Client: The site on my target, guanosine-3',5'-bis(diphosphate) 3'-pyrophosphohydrolase, mixes hydrophobic helix faces with arginines and acidic residues. How does a 65-residue minibinder cover the greasy parts while accommodating the charges?

The target: MYSEDVERAIRVALHAHDGQTRKGSADPYVVHPIHIALVLTRHGAPDHVVQAGLLHDVVEDCDGWDVERIEAEFGAEVAEIVAELTEDKTRSWEERKRAGIEKVATMSADAATVKAADKLHNLSSMVRDLARSESPDAFWSHFNGGRDRTLSMARELVEALAPRVGEDLARSLRATVDMLASIDRERRA

The starting binder: RSIKEYFEGLEELLDQMDALIEEFAKRQESGGMSKEEREEYIEEYEQRAHEFEEAIEEWIRELAQ

Predicted structure:
Amino acid sequence: MYSEDVERAIRVALHAHDGQTRKGSADPYVVHPIHIALVLTRHGAPDHVVQAGLLHDVVEDCDGWDVERIEAEFGAEVAEIVAELTEDKTRSWEERKRAGIEKVATMSADAATVKAADKLHNLSSMVRDLARSESPDAFWSHFNGGRDRTLSMARELVEALAPRVGEDLARSLRATVDMLASIDRERRA
Amino acid sequence: RSIKEYFEGLEELLDQMDALIEEFAKRQESGGMSKEEREEYIEEYEQRAHEFEEAIEEWIRELAQ
């Protein structure tokens, strides 16, 4: 469902992420929060959850944004979700990934739903990029843990999220990681 | 084209992507999906995901004008 508050969050995301690109790509960063918002909308998420999905990275990645500004402009419910989803960047990659998986058990249902939509886009991007890749090894070299660990951690996160979200979103997550694994198996043969 | 129109246009692409992944999951659960069927689902999914990214890139370019 599209609302004036969702449109305002889209405007903020477009402006705040202006000039940013996705890691290892020329694609505009804002593709990510827009995809998340569309996933959340399709799965019937409440309006404040869609807003949180659009804004989930602005505190982490954009100058001039903090949780207090999110609260002032979008309210406490949105700000609380964004705060739950903001990583501690002083930690190592492995520490952040493990903490993210462990946190799923205790985070709010709203935050878990946004996290699931976030992971769904990451998996979708990996399916696209691996399917188009001339070299699976080159594709996997962009991931700190390599192929096996990246796939196993992705499945671990998906299985932690599945009981925290709606059945359709859980099914989409599982199906997408299964499709990724299927491409990888075929490309290695 | 307005923000709303871009957002709603992207819903159609996402619906197509979701329909493909849902059907892939159903076929995989029932067993017996051929290699050719699997490759077709993956190729169509990749194409829709690519179109989704391109649509957002077009949106960004239009805003820069």

Consultant: We can follow its two helices, comparing each variant with the incumbent, the best design so far. All structures and effects come from comparing predicted interfaces, and none is measured.

Client: What does Glu57→Asn, in the binder's second helix, do to binding?

Consultant: Essentially nothing is predicted, so the incumbent stays. Glutamate touches target Pro28 and sits near the like charge of target Asp27. Asparagine hydrogen-bonds to that aspartate but leaves the proline, perhaps an even trade.

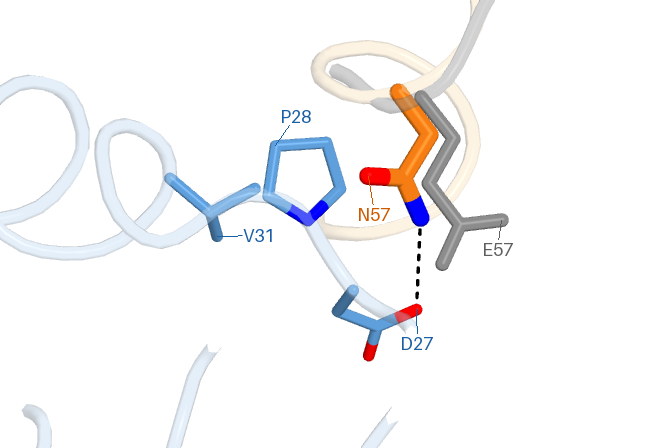
Glu57→Asn beside target Asp27 and Pro28, with the old side chain gray, the new one orange and target residues blue. Dashes in these pictures mark polar contacts in a single prediction; a bond that most other predictions lack is treated as absent in the text.

Client: Are Asp15→Gln, Asp18→Trp and Arg38→Tyr together harmful or helpful?

Consultant: Harmful, the prediction suggests. In the first helix, position 15 only grazes target Arg42 either way, while tryptophan trades a salt bridge to that arginine for packing against it and target Val39 and Leu120. In the second, tyrosine replaces a hydrogen bond to target Ser182 with packing against target Ile183 and Glu186. No single change can be blamed.

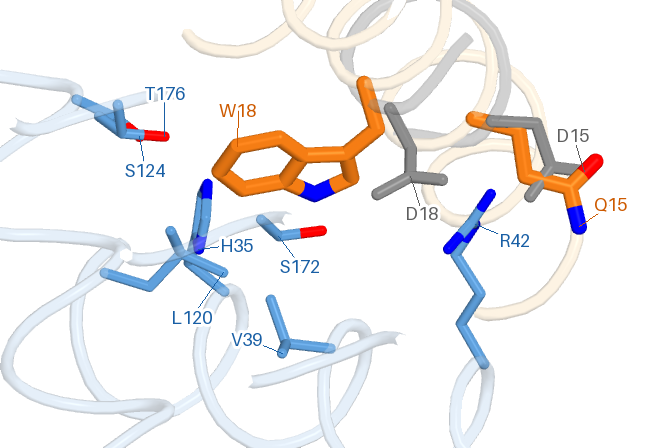
Asp18→Trp and Asp15→Gln near target Val39, Arg42 and Leu120.

Client: Will Leu63→His let the binder engage more strongly?

Consultant: No, far less strongly in the model. This leucine, near the binder's end, rests against target Leu14. A polar ring may suit that spot poorly, but the variant cannot be placed reliably, so its contacts offer no explanation.

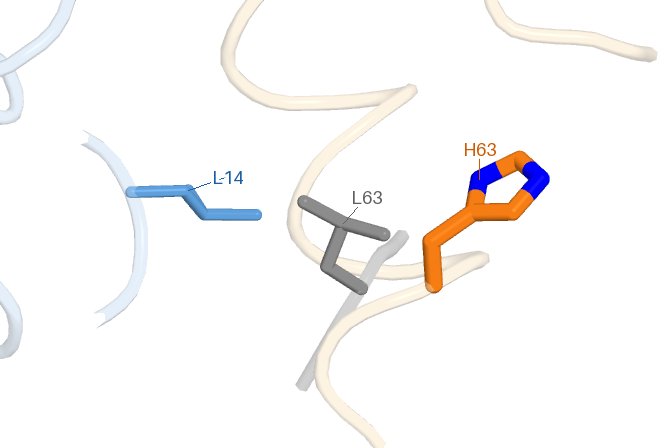
Leu63→His beside target Leu14.

Client: Does Glu46→Tyr make this a weaker binder?

Consultant: Yes, predicted weaker. This second-helix glutamate lies against target Arg128, Ala131 and Arg132, forming a salt bridge with the last. Tyrosine still touches both arginines but offers only a hydrogen bond in the bridge's place, suggesting that negative charge matters here.

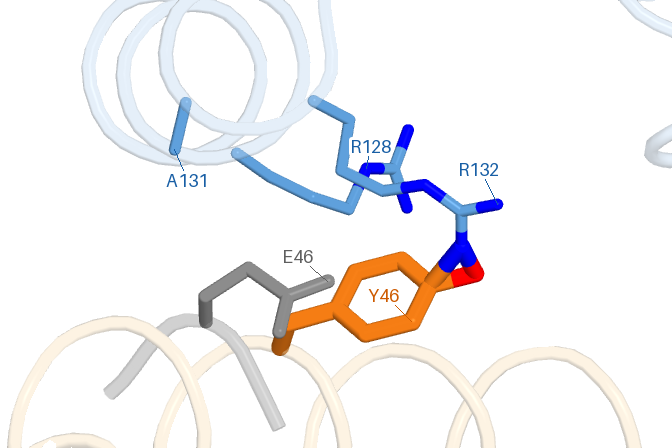
Glu46→Tyr with target Arg128, Ala131 and Arg132.

Client: What consequence does Ile21→Lys have?

Consultant: Predicted binding becomes much weaker. From the first helix, isoleucine covers target Ala175, Thr176 and Met179. Lysine hydrogen-bonds to target Ser124 and Thr176 but abandons the alanine and methionine. Those bonds probably cannot repay the lost packing and the cost of partly burying a charge.

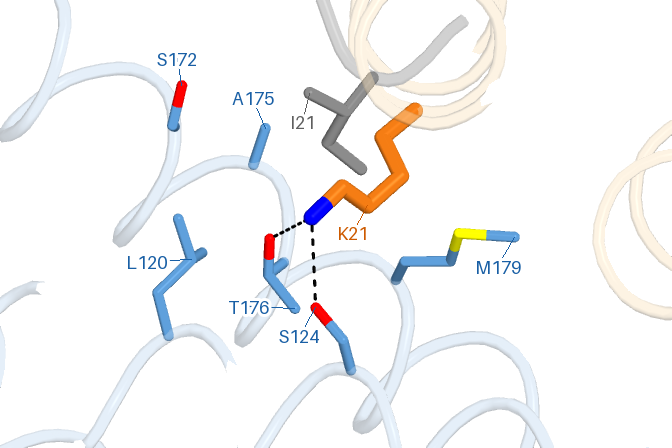
Ile21→Lys among target Ser124, Ala175, Thr176 and Met179.

Client: Is Trp59→Phe harmful or helpful?

Consultant: Helpful, by prediction, and this variant becomes the incumbent. Tryptophan, late in the second helix, contacts target Ile10, Leu14 and Ile34. Phenylalanine keeps both isoleucines, and binder Ile60 gains target Val31 and Ile34, although binder Ile3 loses its packing. The smaller ring may let the helix settle better.

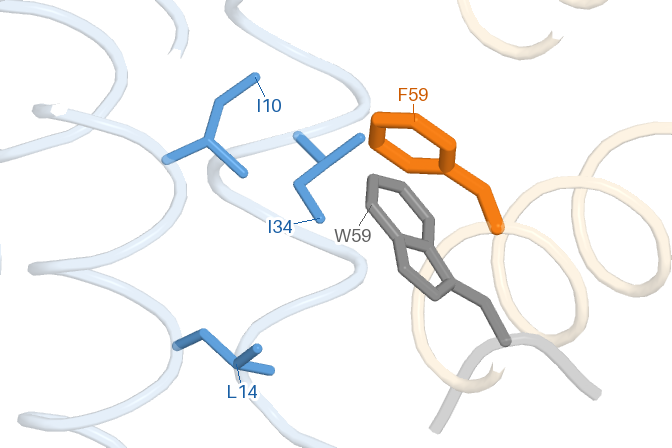
Trp59→Phe with target Ile10, Leu14 and Ile34.

Client: Will Asp18→Asn strengthen the engagement?

Consultant: No, it is modelled as about equally strong, so aspartate stays. Its salt bridge to target Arg42 gives way to glancing contacts with target Arg42 and Ser172. That bridge seems dispensable.

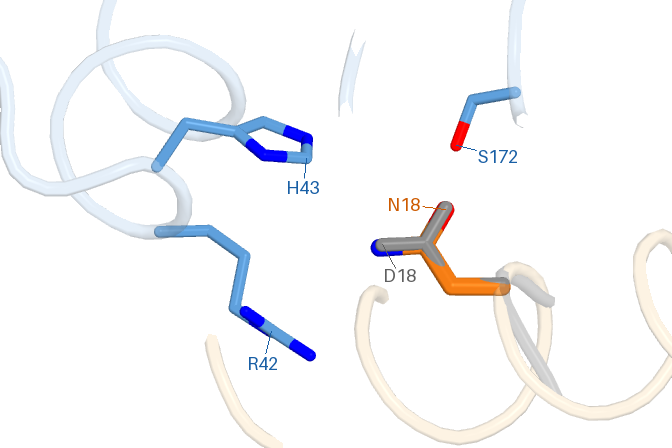
Asp18→Asn near target Arg42, His43 and Ser172.

Client: Does Glu46→Asp weaken the binder?

Consultant: No, computed binding is about unchanged, and glutamate stays. The shorter aspartate loses packing against target Arg128 and Ala131 but forms salt bridges to both target Arg128 and Arg132. Alongside the tyrosine result, this suggests charge matters more than length.

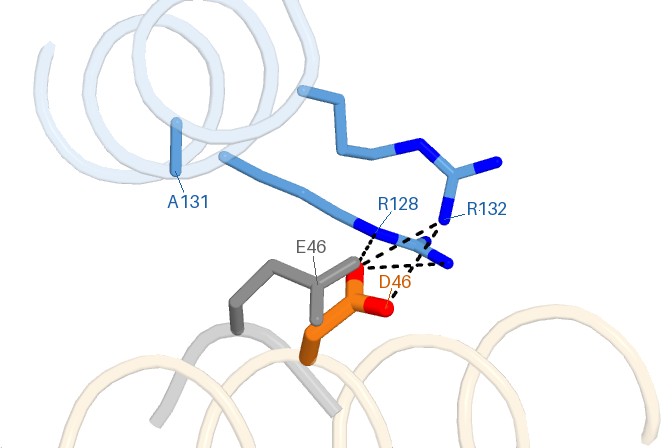
Glu46→Asp with target Arg128, Ala131 and Arg132.

Client: What follows from combining His50→Gln, Ile56→Val and Phe59→Val?

Consultant: Binding is expected to weaken. Glutamine hydrogen-bonds to target Arg128 and Arg132, which histidine only brushes. Further along the second helix, however, binder Val56 no longer reaches target His35 and Leu38, and binder Val59 loses the ring's hold on target Ile10 and Ile34. Lost hydrophobic coverage is a plausible cause, though the changes are not separated.

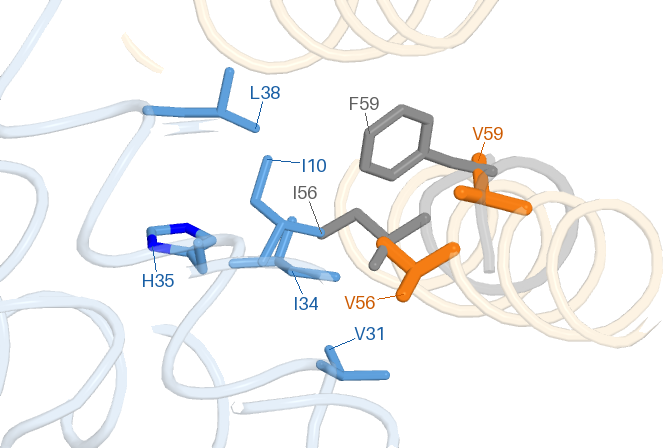
Ile56→Val and Phe59→Val near target Ile10, Ile34, His35 and Leu38.

Client: Does Tyr45→Phe hurt or help?

Consultant: Neither, the model suggests, so tyrosine stays. This second-helix ring loses its hydrogen bond to target Ser124, keeps target Val127 and Met179, and adds target Arg128. The hydroxyl appears optional.

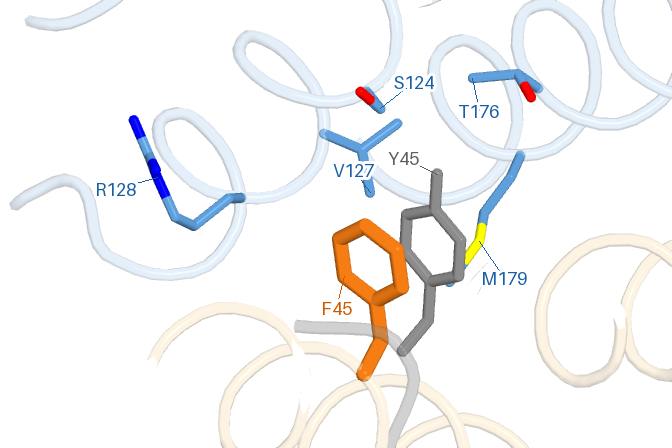
Tyr45→Phe among target Ser124, Val127, Arg128 and Met179.

Client: Will Ile3→His, Arg38→Glu and Glu53→Leu together give a stronger hold?

Consultant: Yes, a stronger one is predicted, and all three enter the incumbent. Histidine, near the binder's start, turns faint contacts into packing against target Tyr2 and a hydrogen bond to target Glu7. Binder Glu38 hydrogen-bonds to target Ser182 but puts a like charge by target Glu186, where arginine forms a salt bridge. Binder Leu53 gives up a hydrogen bond to target His121 and a bridge to target Arg128, lying instead against target Asp27 and Val31. Which trade pays is unresolved.

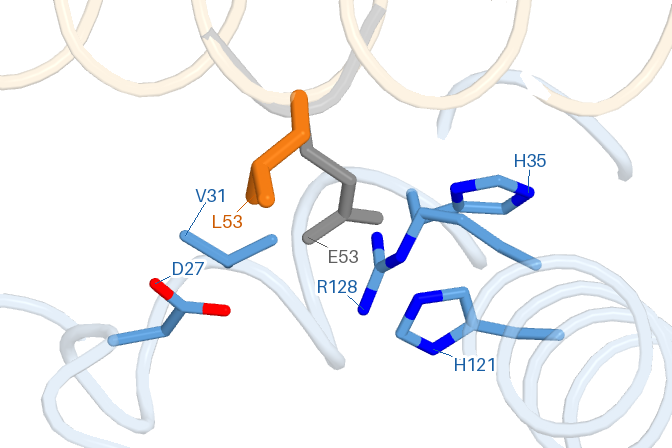
Glu53→Leu near target Asp27, Val31, His121 and Arg128.

Client: Does Phe7→Tyr make binding weaker?

Consultant: No, predicted binding holds level, and phenylalanine stays. Both first-helix rings contact target Tyr2, Leu38 and Thr41. Tyrosine also reaches target Ile10 and hydrogen-bonds to target Thr41 and the backbone of target Ala37, perhaps just repaying the removal of water from its hydroxyl.

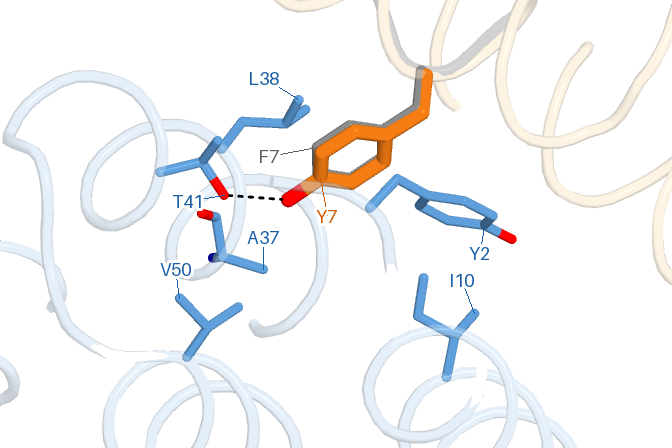
Phe7→Tyr among target Tyr2, Ile10, Ala37, Leu38 and Thr41.

Client: What effect does Asp15→Asn have?

Consultant: Practically none on computed binding, so the incumbent stands. A salt bridge to target Arg42 becomes a hydrogen bond with packing, apparently an adequate substitute.

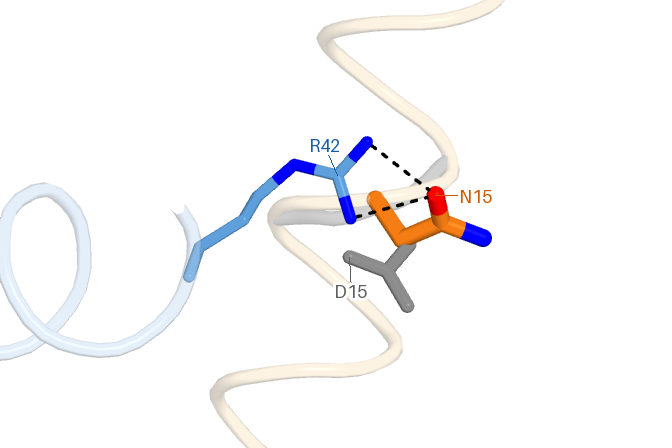
Asp15→Asn beside target Arg42.

Client: Is Glu39→Arg harmful or helpful?

Consultant: Neither, by prediction, and it is not kept. Early in the second helix, a like-charge encounter with target Glu186 becomes a salt bridge. That looks favorable, so the contacts do not explain the result.

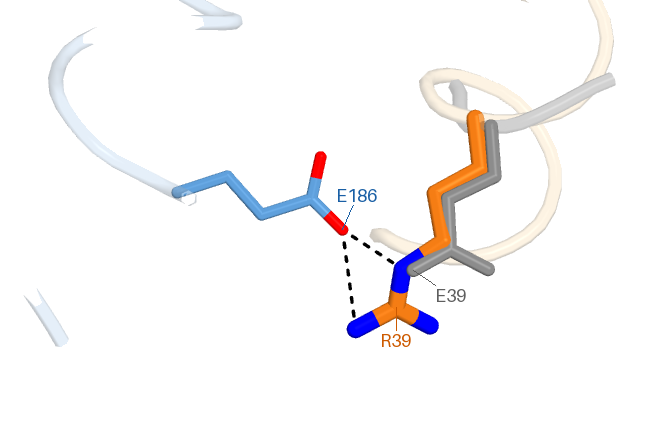
Glu39→Arg beside target Glu186.

Client: Will Glu57→Lys let the binder engage more strongly?

Consultant: Yes, more strongly in the model, making this the incumbent. Lysine retains contact with target Pro28 and replaces repulsion from target Asp27 with a salt bridge. Asparagine's level result suggests that removing the negative charge is insufficient, although that variant has a different background.

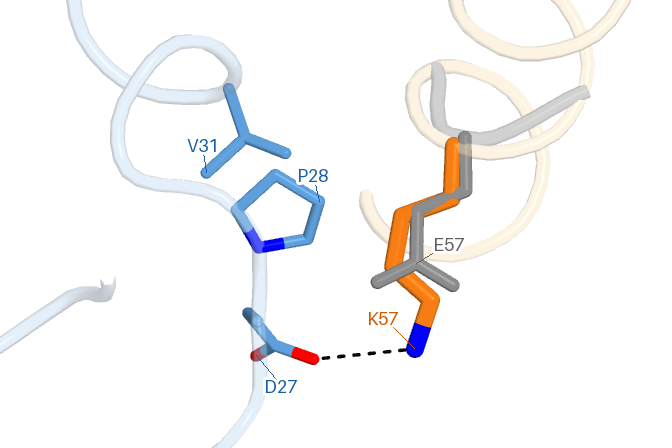
Glu57→Lys with target Asp27, Pro28 and Val31.

Client: Which design comes out best overall?

Consultant: This incumbent, predicted to bind far better than the start. It carries Ile3→His, Arg38→Glu, Glu53→Leu, Glu57→Lys and Trp59→Phe.

Its sequence: RSHKEYFEGLEELLDQMDALIEEFAKRQESGGMSKEEEEEYIEEYEQRAHEFLEAIKEFIRELAQ

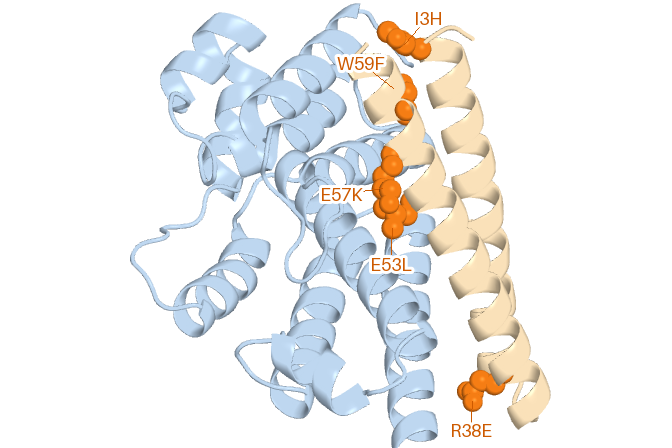
The final complex, with the target pale blue, the binder pale orange and side chains that differ from the start as orange spheres.

Client: So what does this target want from a binder?

Consultant: The predictions favor hydrophobic coverage of two patches. Binder Phe7, Leu14, Phe52, Ile56, Phe59 and Ile60 cover the region around target Ile34 and Leu38, with phenylalanine preferred to tryptophan at 59. Binder Ile21, Phe24, Ile42 and an aromatic ring at 45 gather around target Met179.

They also favor an acid at binder position 46, facing target Arg132, and lysine at 57, facing target Asp27. Binder His3, Glu38 and Leu53 are supported only as a set. Binder positions 15 and 18 each tolerate asparagine, and added polar bonds at 7 or 39 bring no predicted gain.

On the binder, the predictions argue against lysine at 21, histidine in place of Leu63, tyrosine at 46 and, less certainly, shrinking 56 and 59 to valine together.